# Designing a minibinder against a BRO1 domain-containing protein

The target is BRO1 domain-containing protein BROX-like isoform X1, from Panthera onca.

Target sequence: MGFNVALWYTKYASRLAGKENITEDEAKEVHRSLKIAAGIFKHLKESHIPKLITPVEKGRDLEARLLEAYVVQCQAEAQEVTIARAIELKHAPGLIAALAYETANFYQKADHALSSLEPAYSAKWRKYLHLKMCFYTAYVSTDNLKTSVNLLSF

Starting binder: QRRFDLSDEQLERLKELIVELAALMRSNGVSPKEAIKKLAKKLDPDDYPYEIKVLAQLFSFHGFYDFIYQ

Predicted complex (target, then binder):
Amino acid sequence: MGFNVALWYTKYASRLAGKENITEDEAKEVHRSLKIAAGIFKHLKESHIPKLITPVEKGRDLEARLLEAYVVQCQAEAQEVTIARAIELKHAPGLIAALAYETANFYQKADHALSSLEPAYSAKWRKYLHLKMCFYTAYVSTDNLKTSVNLLSF
Amino acid sequence: QRRFDLSDEQLERLKELIVELAALMRSNGVSPKEAIKKLAKKLDPDDYPYEIKVLAQLFSFHGFYDFIYQ
Repeated sequence: MGFNVALWYTKYASRLAGKENITEDEAKEVHRSLKIAAGIFKHLKESHIPKLITPVEKGRDLEARLLEAYVVQCQAEAQEVTIARAIELKHAPGLIAALAYETANFYQKADHALSSLEPAYSAKWRKYLHLKMCFYTAYVSTDNLKTSVNLLSF
Repeated sequence: QRRFDLSDEQLERLKELIVELAALMRSNGVSPKEAIKKLAKKLDPDDYPYEIKVLAQLFSFHGFYDFIYQ
């Protein structure tokens, strides 16, 4: 039950965010929905998986990795909403680069959570996560990051 | 279905376009959706038949499910 509710929130957020020129209220709703989904996935991971010691430990580890990937992906996608709004509101480029750096790390973490799964069904999901990580890495690695990195070093 | 299961060559071409997309966003101060529109106007569709569609899927939040389950 809870897993399908979390998926519904991710699909709702995706449908709403796919609209051309979403409003500020709609952007807040997307962000809220992704945070709710992340919370539900995290609850499922922490409540259901550690309580059992059974011969299906491999299947249980796969469930934990899937739930971890969903948690971190929802967090990354919520941060994408924050970044998109920060760009529109013309916030400081260094702040946007820092948010992008954190978002790239979230996508990398989600990809790593899936690394032990069978390639046959994880490969497309991992390509999505990897391409998203590549984008935010590229955004950070351009002139904005070089400026931010110089300020952080001597 | 094969079209949505990217080959290694398609993946590398897509990564190159992603770098250009990030640069367009930064230089113009625009959202990914707006930058994808600008990039699409610059590209020869005969050379990039699917890459703009995949980029649009990646940066539309509903596109995760289209990317995964097609």

All structures and outcomes here are model predictions, and none has been tested experimentally.

## Helix 1 and the contacts near the target's Ala17

The first trial checks Ala22→Phe in silico, and it looks like a large downgrade from the starting design, which remains our baseline. In the binder's helix 1, Ala22 nestles against the target's Phe135, Ala138 and Tyr139. Phenylalanine keeps the aromatic neighbours but loses Ala138, and binder Leu6 and Lys15 lose hydrogen bonds. The ring is probably too bulky to let the helix sit close.

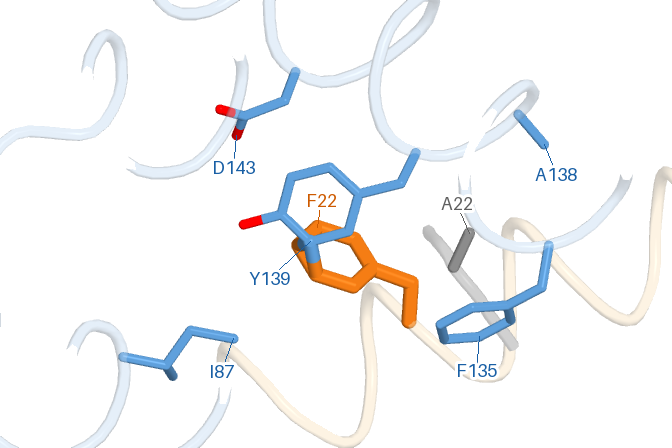
Ala22→Phe near target Phe135, Ala138 and Tyr139, with the old side chain gray, the new one orange and target residues blue. These views use one predicted model apiece and draw its polar contacts as dashes; the text counts only contacts that most of the models share.

The Lys33→Arg variant, set against the baseline, is predicted to be an equivalent binder. The helix 2 lysine only grazes target Ala17 and Lys19, while arginine hydrogen-bonds to the Ala17 backbone. That bond brings no clear benefit, and lysine stays.

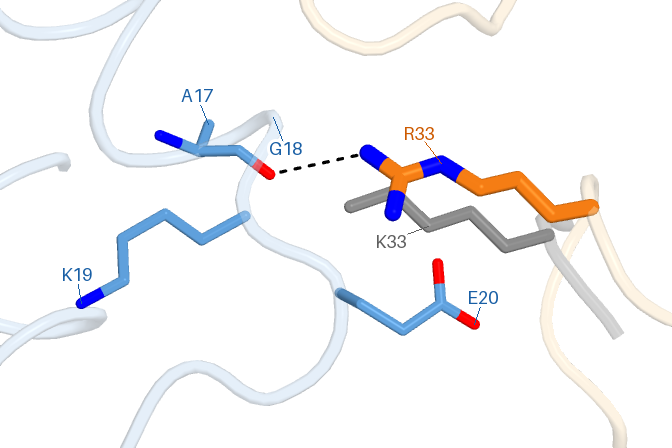
Lys33→Arg beside target Ala17, Gly18 and Lys19.

With Ala22→Gly, Gln57→Ile and His62→Gln, modelled binding comes out far weaker, so all are dropped. Glycine hardly reaches target Phe135 and Tyr139, position 57 has no lasting contact either way, and Gln62 settles against target Ser14. Removing alanine's methyl group could loosen both the fit and the helix, though this trial cannot single it out.

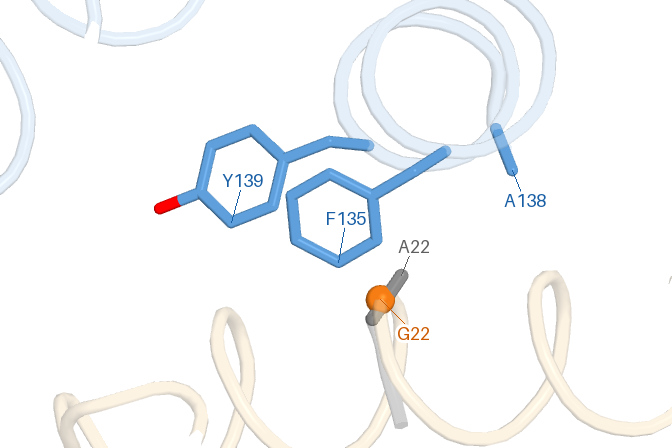
Ala22→Gly facing target Phe135, Ala138 and Tyr139.

Next is His62→Thr: predicted binding holds steady. This loop histidine brushes target Ser14, Arg15 and Gly18, and threonine still brushes Ser14 and Gly18. Such light contact seems to demand little of the side chain. The baseline keeps histidine.

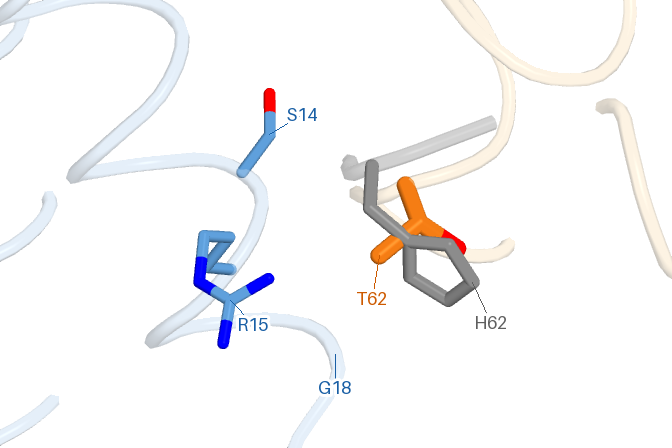
His62→Thr near target Ser14, Arg15 and Gly18.

## The patch around the target's Leu131

The variant combining Leu14→Phe, Lys15→Trp and Tyr65→Thr seems, in the model, to bind less strongly and is set aside. Phe14 preserves leucine's contact with target Leu131. Trp15 lies against target Leu131 and Cys134 but gives up lysine's hydrogen bond to His130. In helix 4, Thr65 loses tyrosine's hold on target Thr10 and Lys11. The binder also shifts position, making blame hard to assign.

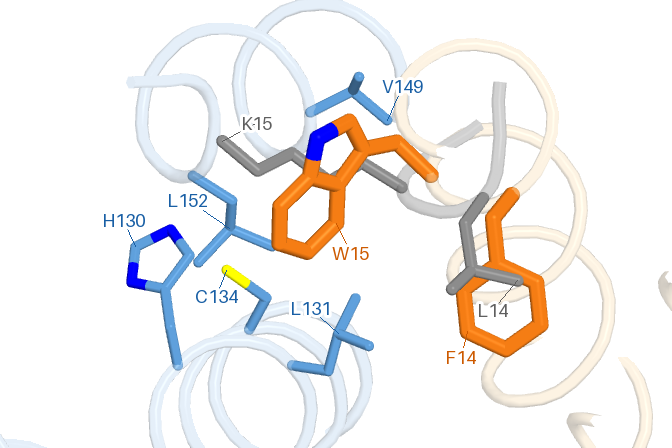
Leu14→Phe and Lys15→Trp near target His130, Leu131 and Cys134.

One would expect the Leu14→Val variant to bind about as tightly as the baseline. Valine still meets target Leu131, suggesting that a smaller hydrophobic side chain is enough here. With nothing gained, leucine stays.

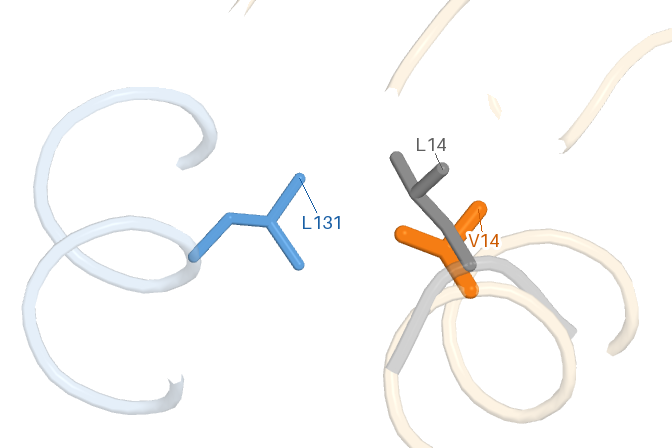
Leu14→Val beside target Leu131.

## Helices 3 and 4 and the loop between them

Checked in silico, Phe61→Gly looks like an upgrade and becomes the baseline. The loop phenylalanine rests on target Ala17, whereas glycine only skims Ser14, Ala17 and Gly18. Meanwhile, binder Phe59 gains contact with target Lys132, and binder Phe67 with target Lys124. Losing the ring, or gaining glycine's backbone freedom, may let the flanking helices seat better.

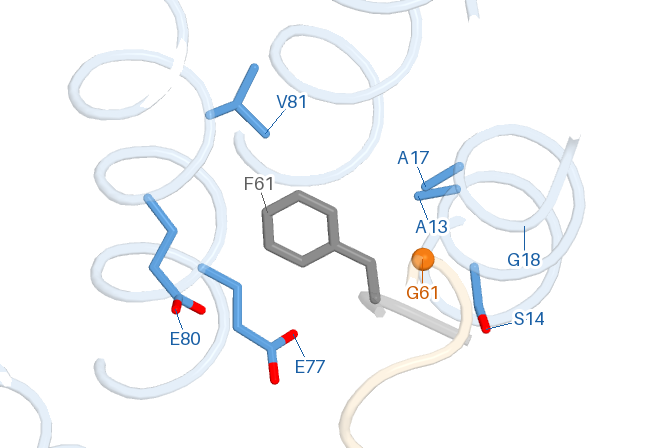
Phe61→Gly near target Ser14, Ala17 and Gly18.

Set against this baseline, the variant with Asp5→Trp, Lys15→Phe and His62→Ser is predicted to be a weaker binder and is discarded. Trp5 trades a salt bridge with target Lys127 for contact with Lys124. Phe15 touches target Cys134 but cannot hydrogen-bond to His130, and Ser62 lacks the backbone hydrogen bond that His62 now makes with target Ser14. These polar losses may add up.

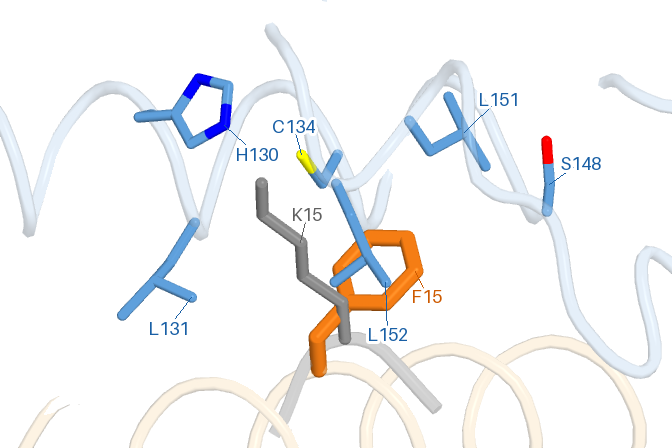
Lys15→Phe near target His130, Leu131 and Cys134.

With Lys15→Gln, Phe59→Tyr and Phe67→Asn, computed binding comes out far weaker, and none is kept. Gln15 retains the hydrogen bond to target His130, while Tyr59 keeps target Phe135 but exchanges Lys132 for Glu80. Phe67 lies among target Lys124, Lys127, Tyr128 and Leu131; the small, polar asparagine holds none of them, and the binder shifts. Losing that ring is a plausible cause, though it is not tested alone.

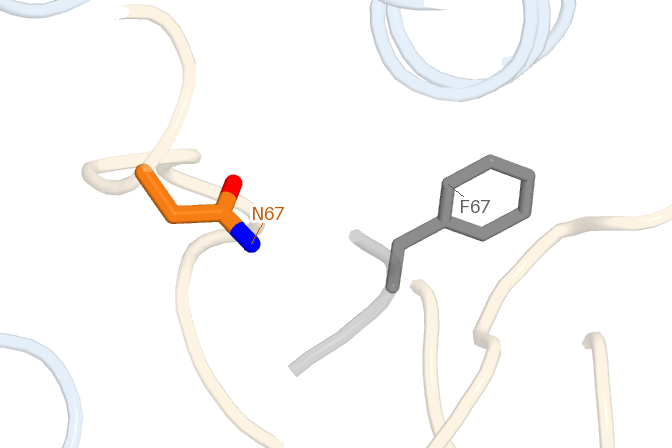
Phe67→Asn, with the old binder laid onto the new pose and no target residue close enough to draw.

## Positions 33 and 57

Lys33→Arg returns, now alongside Gly61: predicted binding deteriorates, and lysine stays. Lysine has no stable contact here, while arginine reaches target Gly18 and hydrogen-bonds to its backbone. However, binder Asp5 loses its salt bridge, and binder Leu58 and Phe59 lose contact with target Lys132. Arginine's backbone bond helps in neither setting, and here it may draw the binder away from more useful contacts.

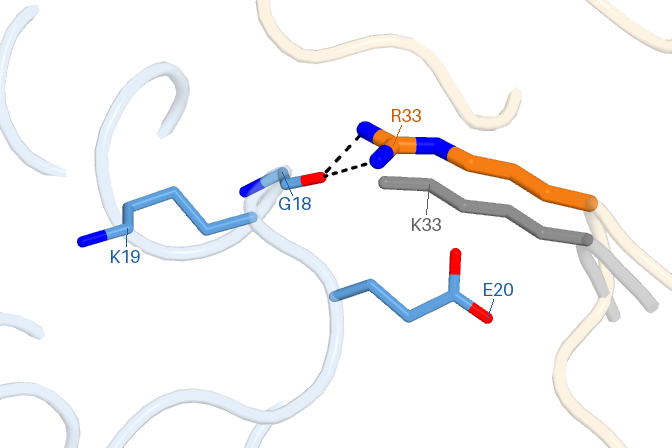
Lys33→Arg beside target Gly18, Lys19 and Glu20.

In the model, Gln57→Ile alone seems to bind about as strongly as the baseline and is not adopted. Neither side chain at this helix 3 position engages the target, and binder Phe59 loses its contact with target Lys132 at no evident cost. Isoleucine thus seems an unlikely culprit for the earlier drop that included Ala22→Gly.

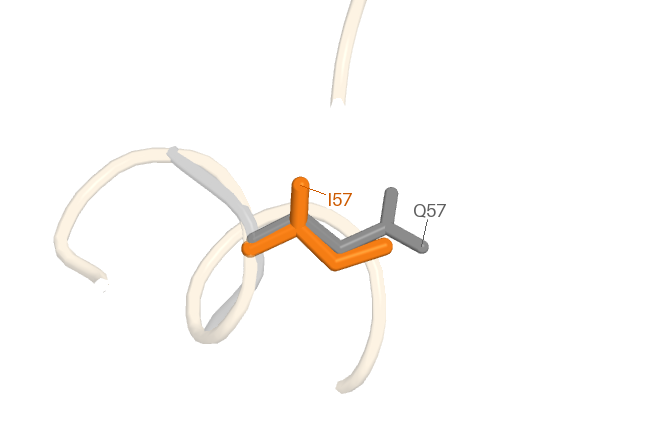
Gln57→Ile, with no target residue close enough to draw.

## Facing the target's Phe135 and Tyr139

One would expect Ala22→Lys to bind far more weakly, so alanine stays. Lysine hydrogen-bonds to the backbone of target Tyr139 but loses the close fit with Phe135 and Ala138. Phenylalanine, glycine and lysine all forfeit Ala138, which suggests a niche sized for a methyl group.

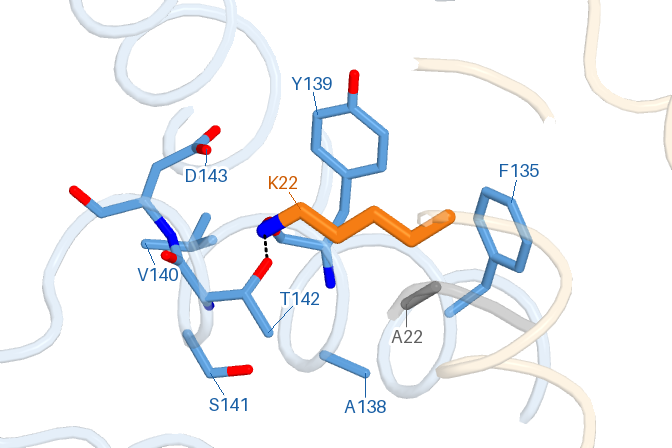
Ala22→Lys near target Phe135, Ala138 and Tyr139.

Checked together in silico, Met25→Val, Val30→Lys and Leu43→Ile look like an upgrade, and all enter the baseline. Val25 meets target Phe135 and Tyr139 just as methionine does, loop position 30 still only grazes target Ile87, and position 43 has no lasting target contact. Binder Asp5 even loses its salt bridge to target Lys127. The contacts do not explain the gain, and no single replacement can be credited.

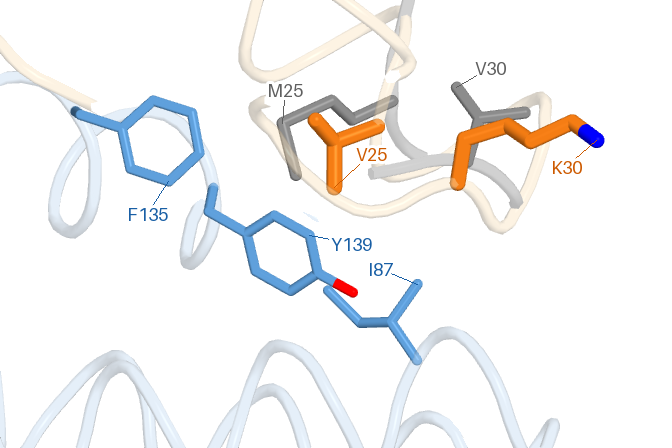
Met25→Val and Val30→Lys near target Ile87, Phe135 and Tyr139.

The Ala23→Lys variant is predicted to be equivalent to the new baseline, which keeps alanine. Neither residue makes sustained contact with the target. That probably explains why lysine is tolerated here yet so costly next door at position 22.

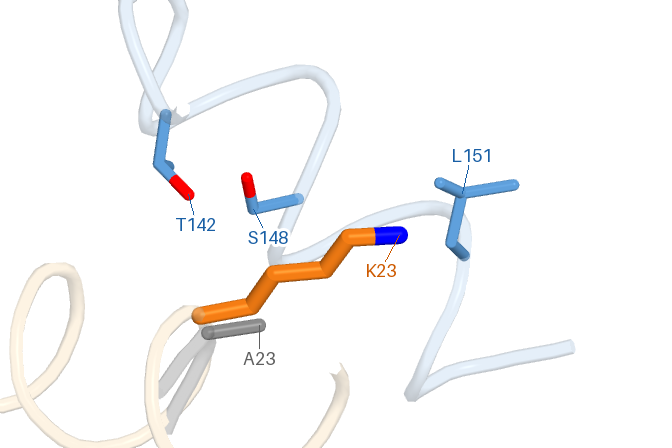
Ala23→Lys with target Thr142, Ser148 and Leu151.

## The binder's N-terminus and helix 4

With Gln1→Glu, Asp5→Trp and Tyr65→Thr, modelled binding comes out about equal, leaving the baseline unchanged. Position 1 stays out of contact, Trp5 gives up the salt bridge that Asp5 now makes with target Lys124, and Thr65 loses the hydrogen bond to target Thr10. New contacts may compensate, including binder Phe64 against target Thr10 and a hydrogen bond from binder Lys33 to the backbone of target Ala17. Neither Asp5 nor Tyr65 appears indispensable.

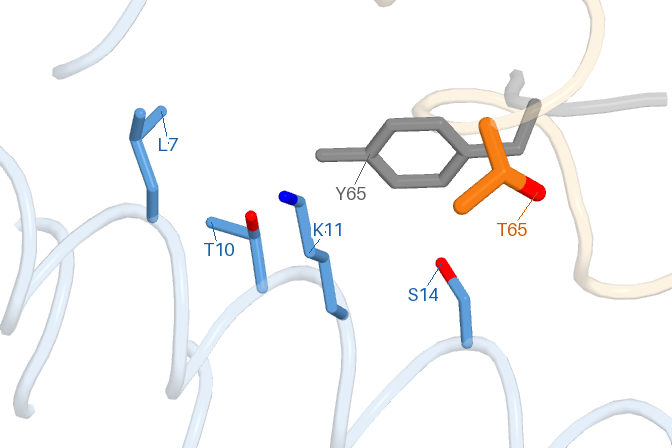
Tyr65→Thr near target Thr10, Lys11 and Ser14.

## The middle of helix 1

Then comes Leu21→Arg: predicted binding deteriorates sharply, and leucine stays. Leucine presses against target Phe135, while arginine finds no stable partner. A long, charged side chain seems a poor substitute beside this hydrophobic ring.

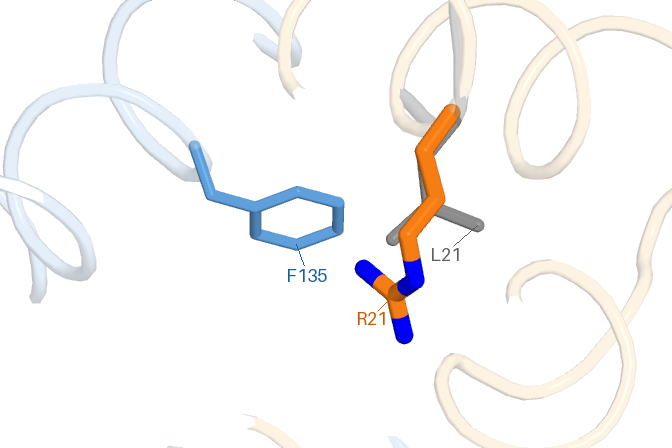
Leu21→Arg beside target Phe135.

The variant with Lys15→His, Leu21→Val and Val25→Trp seems, by prediction, to bind far less strongly and is dropped. His15 touches target Cys134 but loses the bond to His130, and the shorter Val21 scarcely reaches target Phe135. Trp25 keeps Phe135 and Tyr139 and adds target Ile87, yet binder Leu11 and Ile18 lose contact with target Leu131 and Cys134, respectively. Too little reach at 21 and too much bulk at 25 could both unsettle the helix.

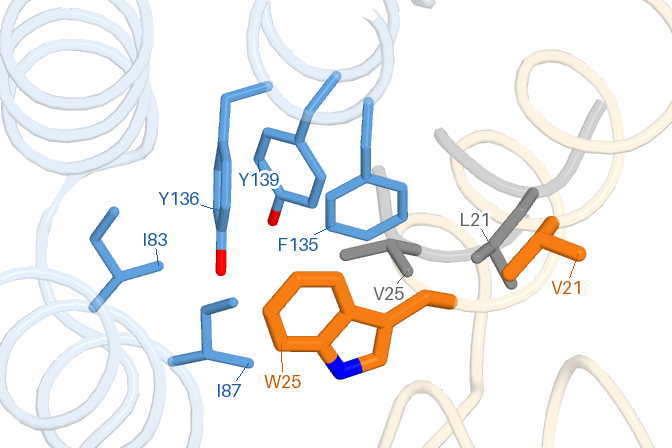
Val25→Trp and Leu21→Val near target Ile87, Phe135 and Tyr139.

## The complete interface

The best design carries Met25→Val, Val30→Lys, Leu43→Ile and Phe61→Gly. It is predicted to bind far better than the start, with a confidently modelled interface.

Final binder: QRRFDLSDEQLERLKELIVELAALVRSNGKSPKEAIKKLAKKIDPDDYPYEIKVLAQLFSGHGFYDFIYQ

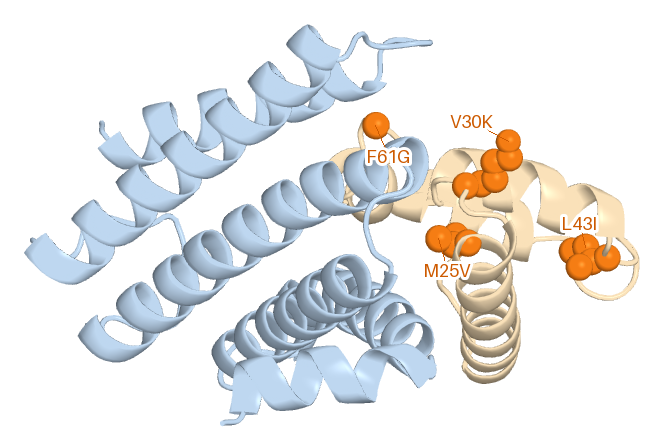
The final complex, with the target pale blue, the binder pale orange and side chains that differ from the start as orange spheres.

The predictions favor a close hydrophobic fit along the target's Leu131, Phe135, Ala138 and Tyr139. The binder's helix 1 supplies it through Leu11, Leu14, Ile18, Leu21, Ala22 and Val25. The clearest preferences are alanine at 22 and leucine at 21, while 14 also accepts valine. Lys15 hydrogen-bonds to target His130, and every variant replacing it fares worse, though always with other replacements present.

From helices 3 and 4, the binder's Leu58, Phe59, Phe64, Phe67 and Ile68 spread across the target's Lys124 to Phe135 stretch. The models support keeping these hydrophobic, with a ring at 67, and using glycine rather than phenylalanine at 61. Binder positions 23 and 57 look permissive.

The predictions argue against bulk or charge at 22, charge at 21, and chasing a new hydrogen bond at the expense of the existing fit.